# A minibinder against a SnoaL-like domain, substitution by substitution

The surface covered by this binder belongs to a SnoaL-like domain-containing protein from Betaproteobacteria. It includes a helical stretch, neighboring strands and loops, and a group of aromatic side chains flanked by charged ones.

Target sequence: MTISQAGADNWLRNYGKAWEEAAPQRAGELFTEDCRYYETPFSEPEIGRDGVAKYWQAVPDSQSDVVFQHMVLAVQGQTVIAHWSASFTRLPSGNHVRLDGVFVLEFTDAGLCSSLREWWHREETPPK

Starting sequence of the 63-residue minibinder: SREEEAREEIDYLIRENPEASDRELRRAFFAWLYERFNPNSPIGGKLDREAYMRIFKEAIARR

This is the structural model for those sequences.
């Protein structure tokens, strides 16, 4: 089975909305119950929807003014490669954070993500 | 240790914010924890939330 480019784009839009709206539970719902979410290649992944939601709780706790953008670069079967960027204000310092990265995503036939891997660069600057 | 630093921080937040609600104190405490212990994470990074929630609740109970 192959995920469509439009389906991949829609999933990434919902990922971005969950981040911009500070909604950890909705982020978790984009994933399978046994998914693996690899923030870096070097650490143990977050596991399952509940693991993702718990990991994402930092968003409502510590971030404001989130902006997310994405572009689907490739679709191969049920694998999606996407470029993404995000920016937000980090609390309590007020520092501005910019992220630019790549997702490698695996999907099921139901359109849920079973594996998210990301590589990113991060820039953090003091408040104005 | 991280837990000792966390206890000091929540005690400080309670002391400096006598009119803050429990919810406001919890948010401030966890924002500090993420910045202090997971400064480079895109979303939030790994944190033993159950352990720090216990620390938070113990501090609130002492008010």
């Amino acid at each position: 089975m192959t995920i469509s480019q439009a389906g991949a784009d829609n999933w990434l839009r919902n990922y971005g909305k969950a981040w911009e709206e500070a909604a950890p539970q909705r982020a978790g719902e984009l994933f399978t119950e046994d998914c693996r979410y690899y923030e870096t290649p070097f650490s143990e992944p977050e596991i399952g929807r509940d693991g993702v939601a718990k990991y994402w709780q930092a968003v409502p706790d510590s971030q404001s003014d989130v902006v997310f953008q994405h572009m689907v670069l490739a679709v191969q079967g049920q694998t999606v490669i996407a470029h993404w960027s995000a920016s937000f204000t980090r609390l309590p310092s007020g520092n501005h954070v910019r992220l630019d990265g790549v997702f490698v995503l695996e999907f099921t036939d139901a359109g849920l993500c079973s594996s998210l891997r990301e590589w990113w660069h991060r820039e953090e600057t003091p408040p104005k | 240790s991280r837990e000792e630093e966390a206890r000091e921080e929540i005690d400080y937040l309670i002391r400096e914010n006598p009119e803050a609600s429990d919810r406001e104190l919890r948010r401030a405490f966890f924002a500090w924890l993420y910045e202090r212990f997971n400064p480079n994470s895109p979303i939030g990074g790994k944190l033993d939330r159950e352990a720090y929630m216990r620390i938070f609740k113990e501090a609130i109970a002492r008010r």

The structures and binding outcomes described here were all computed, not measured.

The binder's second helix lay against the target's Ala58 to Ser62 and Arg90 to Ser93. The following binder loop reached the target's Trp19, Tyr55, Trp56 and Trp120, and the third helix met the target's Gln57 and Asp61. Each mutant was made from, and compared with, the best design so far, called the incumbent.

## The polar rim and the second helix

Lys46Tyr, in the binder's loop, was predicted to weaken binding. The lysine had formed a salt bridge with the target's Glu46 and a hydrogen bond to the backbone of target Glu44. Tyrosine only grazed the target, and binder Arg27 and Pro42 also lost contacts. This acidic edge probably suited a flexible, positive side chain better than a neutral ring.

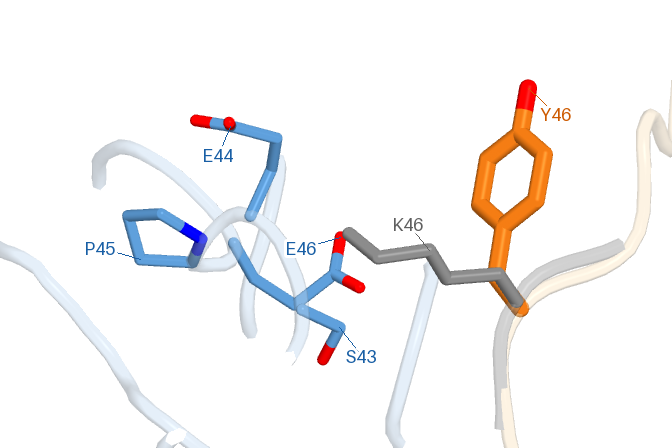
Lys46Tyr beside target Glu44 and Glu46, with the old side chain in gray, the new one in orange and target residues in blue. Dashes in these pictures mark polar contacts in a single prediction; some don't hold up in repeat predictions, and the text doesn't count them.

With Ala31Ser/Glu35Lys, both in the second helix, predicted binding was weaker. Ser31 added a hydrogen bond to the backbone of target Leu91. Lys35 turned a like-charge encounter with target Glu124 into a salt bridge, but it sat near the target's positive Arg90 and Arg122 and gave up the glutamate's hydrogen bonds to target Ser93. Those costs may have outweighed the gains, though the substitutions were not tested separately.

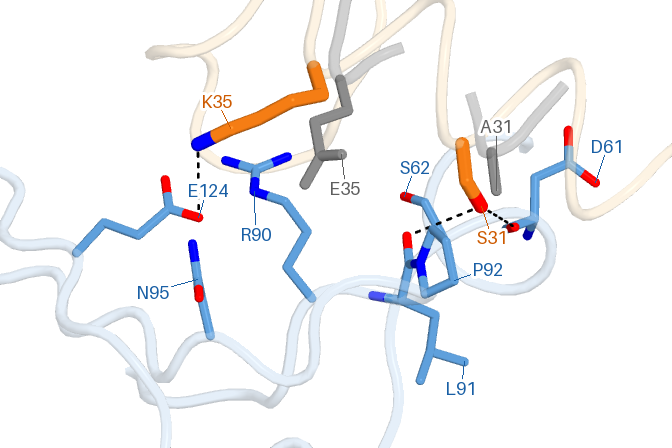
Ala31Ser/Glu35Lys near target Ser62, Arg90, Leu91 and Glu124.

Tyr34Glu was computed to be strongly unfavorable. The binder's tyrosine had rested on target Ala58, whereas the mutant could not be placed reliably. Replacing a broad ring with a negative charge near target Asp61 was one plausible cause.

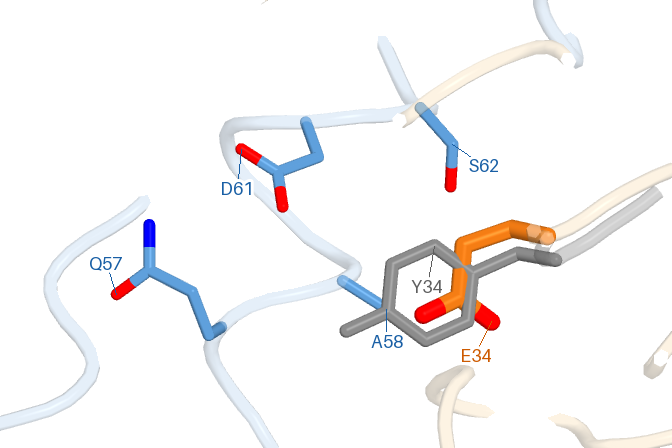
Tyr34Glu near target Ala58 and Asp61.

## The central loop and its flanking helices

The modelled interaction got weaker with Phe30Met/Pro39Leu, and the complex became uncertain. In the incumbent, helical Phe30 lay against target Asp61, while the backbone of loop residue Pro39 hydrogen-bonded to target Arg90 and Arg122. Losing proline's rigidity might have loosened that backbone, but either substitution could have been responsible.

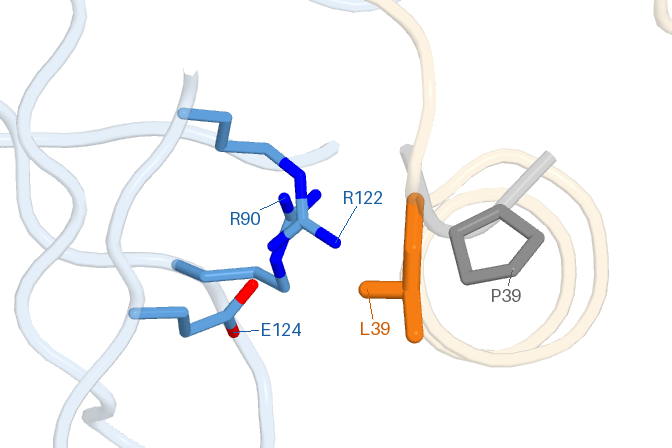
Pro39Leu near target Arg90, Arg122 and Glu124.

Pro42Leu reduced predicted binding. The loop proline had touched the target's Glu39, Leu99 and Trp120. Leucine kept these neighbors and also reached target Trp19 and Trp84, while the backbone hydrogen bond switched from target Gln63 to Glu39. More hydrophobic contact did not help, perhaps because the extra bulk hindered the loop from settling.

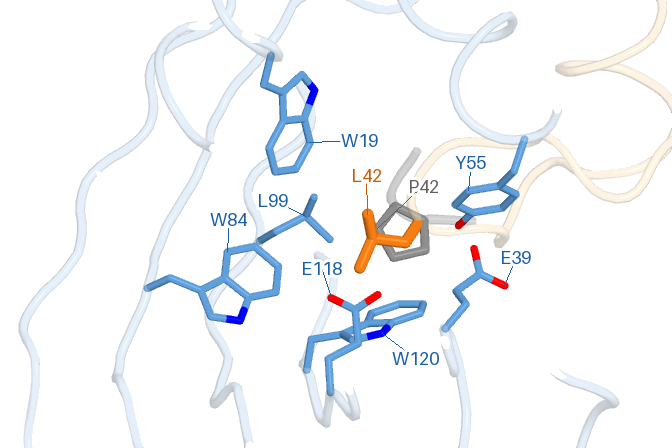
Pro42Leu among target Trp19, Glu39, Trp84, Leu99 and Trp120.

Predicted binding fell sharply with Arg49Glu, in the third helix. Arginine had lain along target Gln57 and formed a salt bridge with target Asp61. No dependable arrangement emerged for the mutant, consistent with an attraction having become a repulsion.

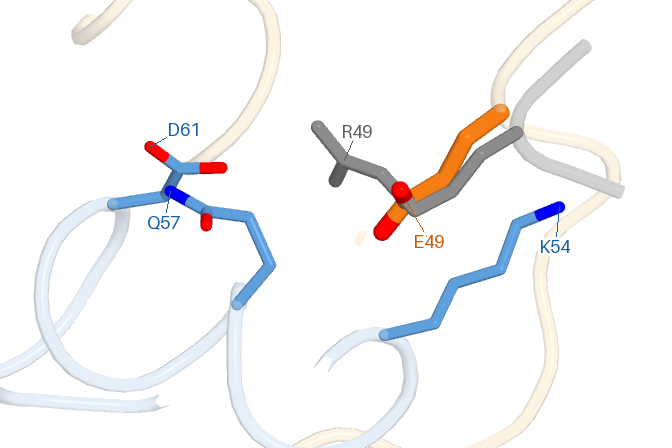
Arg49Glu near target Gln57 and Asp61.

Tyr34Phe was predicted to weaken binding greatly, leaving the binder's placement in doubt. Only a hydroxyl was removed, and the tyrosine's contact with target Ala58 involved no identified hydrogen bond, so the contacts did not explain the loss. Since glutamate had also fared badly, neither a polar group nor a ring alone seemed sufficient.

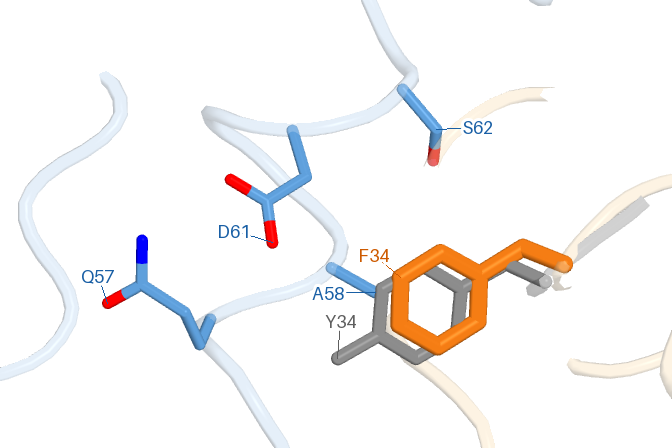
Tyr34Phe near target Gln57, Ala58 and Ser62.

Glu35Ser was computed to be unfavorable. Glutamate had extended across the target's Arg90 and Pro92 to hydrogen-bond with both the side chain and backbone of target Ser93. Serine merely brushed this loop, apparently too short to replace those bonds, and a new contact between binder Tyr34 and target Ser62 did not compensate.

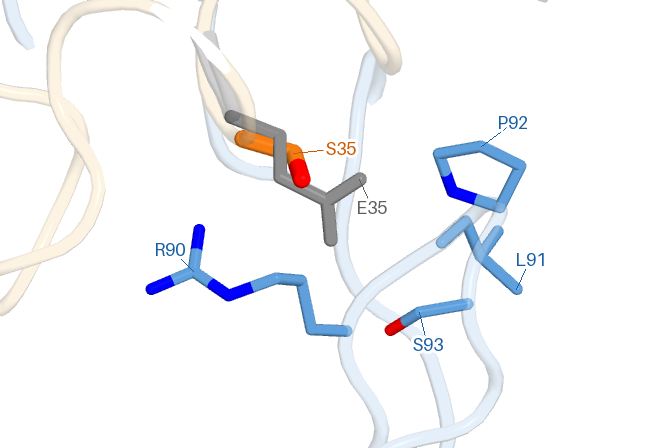
Glu35Ser beside target Arg90, Leu91, Pro92 and Ser93.

After Phe30Leu, predicted binding was essentially unchanged. Leucine lay against target Asp61 as phenylalanine had, and binder Tyr34 gained contact with target Ser62. An aromatic ring seemed unnecessary here, but the starting design remained the incumbent.

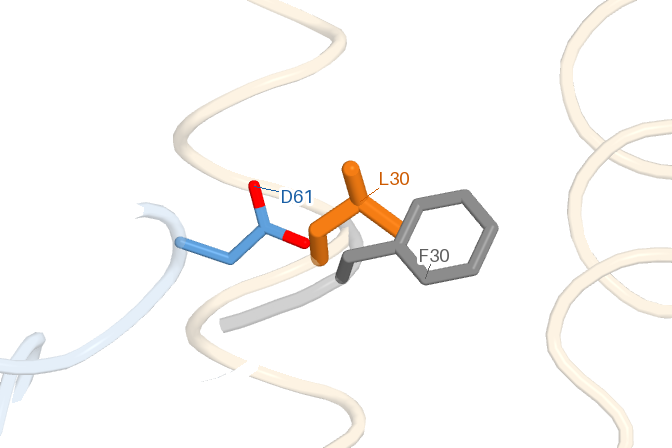
Phe30Leu beside target Asp61.

## The aromatic pocket

Ser41Arg/Ile43Ser made the modelled interaction much weaker, with no trustworthy structure for the complex. Binder Ser41 had hydrogen-bonded to target Glu39 and Tyr55, while Ile43 had nestled among the target's Trp19, Tyr55, Trp56 and Val59. Arginine may have been too large for the first site, serine too small and polar for the second, or both.

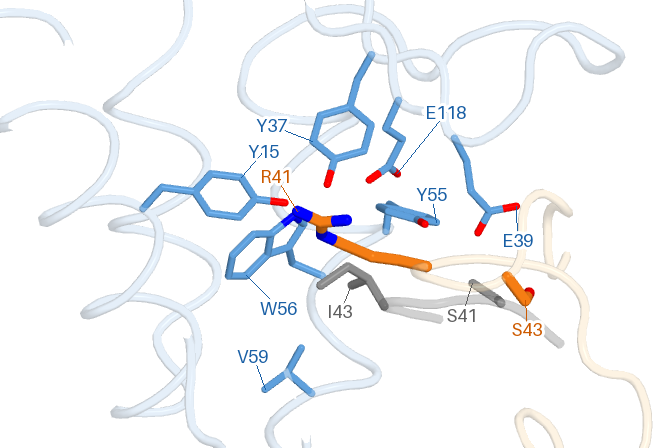
Ser41Arg/Ile43Ser laid onto the earlier design's pose, near target Glu39, Tyr55, Trp56 and Val59.

For Ser41Arg/Ile43Ala, predicted binding was also far weaker, and the binding mode was again unresolved. Alanine was nonpolar but offered little to fill the space isoleucine had occupied. Because both mutants carried Arg41, they could not distinguish an underfilled pocket from a poorly accommodated arginine.

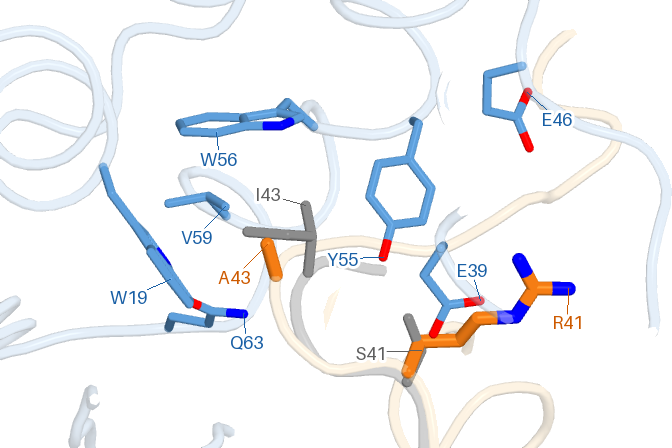
Ser41Arg/Ile43Ala near target Trp19, Glu39, Tyr55 and Trp56.

## Where the second helix meets the target's loops

Ala31Arg was predicted to weaken binding. The binder's alanine had sat against target Ser62, and the mutant's position on the target was uncertain. A long, charged side chain may have been hard to fit where a methyl group had sufficed.

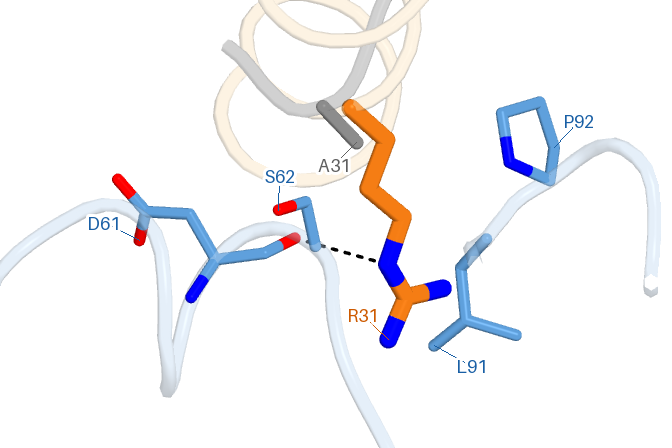
Ala31Arg near target Ser62, Leu91 and Pro92.

Glu35Ile/Pro39Gln was computed to be highly unfavorable and yielded no convincing complex. Isoleucine's side chain could not reproduce the hydrogen bonds to target Ser93, and glutamine removed the ring constraining the binder's backbone beside target Arg90 and Arg122. Their separate contributions remained unknown.

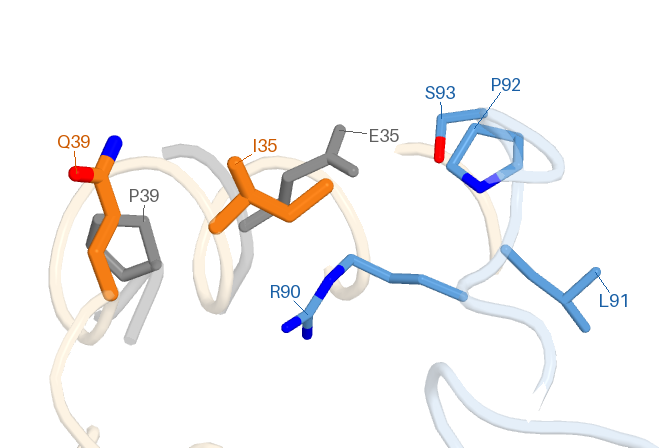
Glu35Ile/Pro39Gln beside target Arg90, Pro92 and Ser93.

## The loop backbone and neighboring side chains

With Pro42Gly, predicted binding was much stronger. Glycine gave up proline's packing on the target's Glu39, Leu99 and Trp120, and its backbone hydrogen-bonded to target Glu39 instead of Gln63. Binder Ser41 lost its bond to target Glu39, but its backbone engaged target Arg122, and the backbones of binder Gly44 and Gly45 bonded to target Tyr55.

Leucine had also bonded to target Glu39, so that bond alone was an unlikely explanation. More probably, glycine's small size and flexibility let the whole loop settle against the target. This mutant became the incumbent.

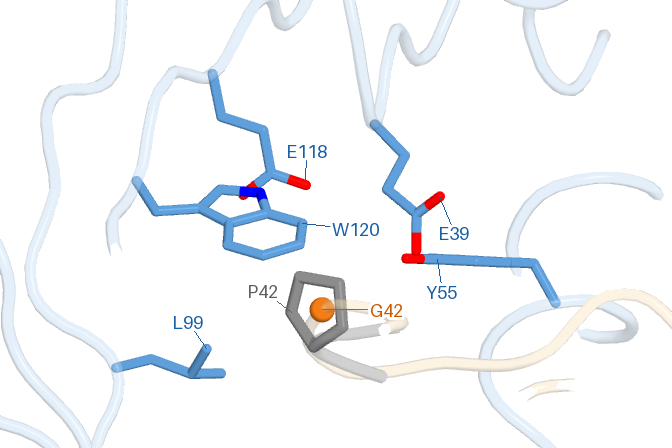
Pro42Gly near target Glu39, Tyr55, Leu99 and Trp120.

Glu35Val, made on this glycine-bearing design, greatly reduced predicted binding. Valine retained contact with target Arg90 but lost target Pro92 and the hydrogen bonds to target Ser93. Farther away, binder Ile43 and Gly44 lost contacts with target Tyr55, and binder Arg27 with target Asp61. A short, nonpolar residue here seemed to unsettle the wider interface.

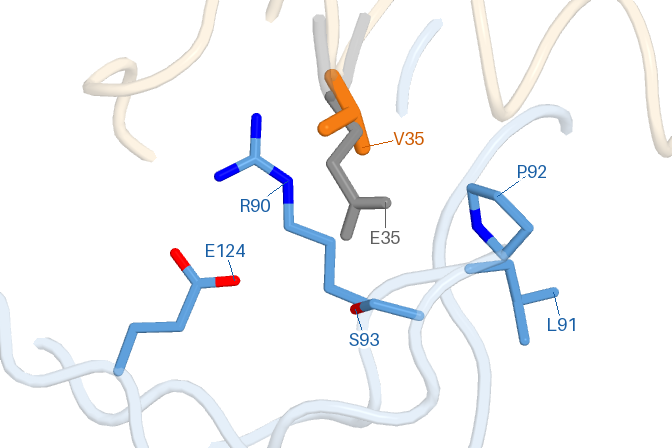
Glu35Val beside target Arg90, Pro92, Ser93 and Glu124.

The modelled interaction became far weaker with Asn40Tyr/Gly42Pro. Binder Asn40 had made only glancing contact, and Tyr40 gained a backbone hydrogen bond to target Arg122. Proline recovered its old contacts, as did binder Ser41, but the newer backbone bonds from binder Ser41, Gly44 and Gly45 vanished. This reversal suggested that proline was the main cause, although tyrosine's effect was not isolated.

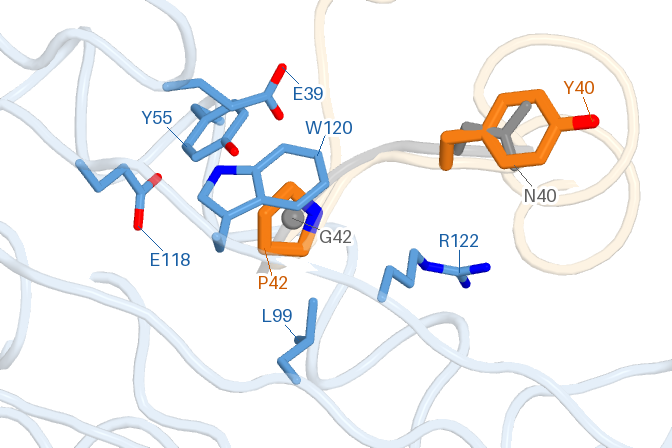
Asn40Tyr/Gly42Pro near target Glu39, Tyr55, Trp120 and Arg122.

Glu35Gln/Ile43Val was predicted to strengthen binding. Glutamine preserved the packing on target Arg90 and Pro92 and the hydrogen bonds to target Ser93, while removing the negative charge near target Glu124. Valine no longer reached target Val59 but kept the target's Trp19, Tyr55 and Trp56, along with the backbone bond to target Gln63. Relief of repulsion was a reasonable explanation, though neither substitution could be credited alone. Both joined Gly42 in the new incumbent.

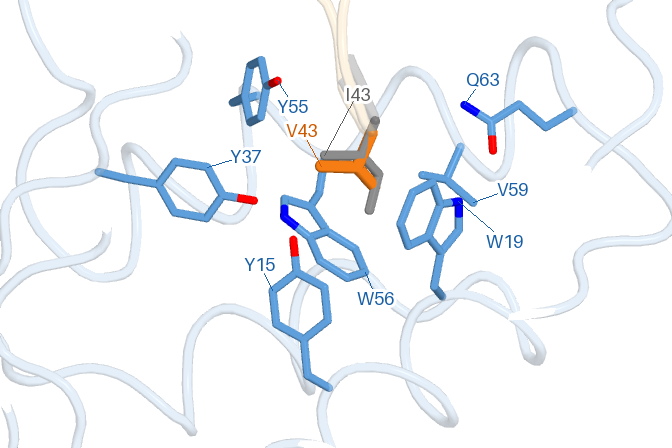
Ile43Val among target Trp19, Tyr55, Trp56 and Val59.

Arg27Asn/Gly42Ile left predicted binding much weaker and the docking unreliable. In the second helix, Arg27 had lain against target Asp61 and hydrogen-bonded to the backbone of target Pro60, a reach asparagine might lack. Isoleucine put bulk back at binder position 42, echoing the leucine mutant, but either change could have contributed.

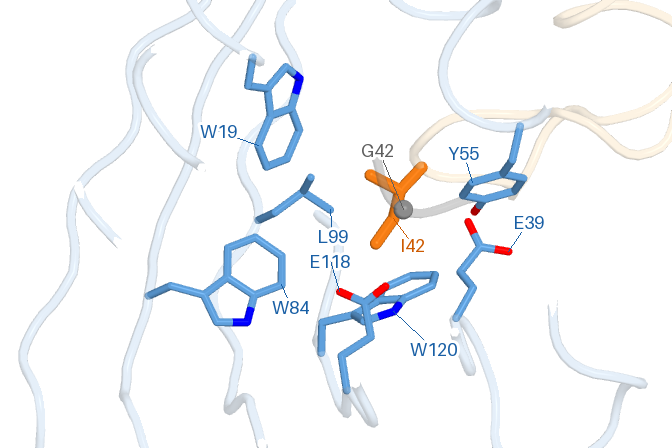
Gly42Ile near target Trp19, Glu39, Trp84 and Trp120.

## The interface as a whole

The best design carried Glu35Gln/Pro42Gly/Ile43Val. Its predicted binding was far stronger than that of the starting design, and its interface was modelled with confidence.

Final sequence: SREEEAREEIDYLIRENPEASDRELRRAFFAWLYQRFNPNSGVGGKLDREAYMRIFKEAIARR

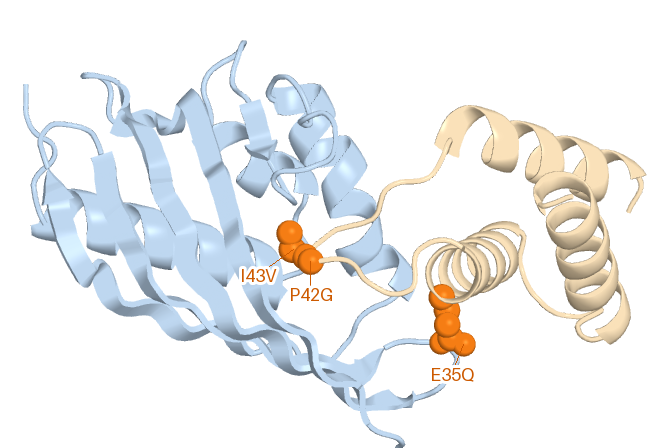
The final complex, with the target in pale blue, the binder in pale orange and side chains that differ from the start as orange spheres.

The predictions favored a binder loop that bonded through its backbone to the target's Glu39, Tyr55, Gln63, Arg90 and Arg122. Glycine at binder position 42 gave the clearest gain, while every design with a larger residue there fared worse. Beside it, position 43 presented a branched hydrophobic side chain, valine or isoleucine, to the target's aromatic pocket. Binder Pro39, Ser41 and Arg27 were best retained, although they were only ever changed alongside other residues.

On the second helix, the predictions favored a side chain at position 35 able to reach and hydrogen-bond with target Ser93, either glutamate or, in the best design, neutral glutamine. They also favored tyrosine at 34 and a small alanine at 31, while accepting phenylalanine or leucine at 30. At the rim, the binder's positive Lys46 and Arg49 complemented the target's Glu46 and Asp61. The changes to avoid, by these predictions, were bulk at binder positions 31 and 42, short or nonpolar residues at 35, replacement of Tyr34, and loss of the positive charges facing the target's acidic residues.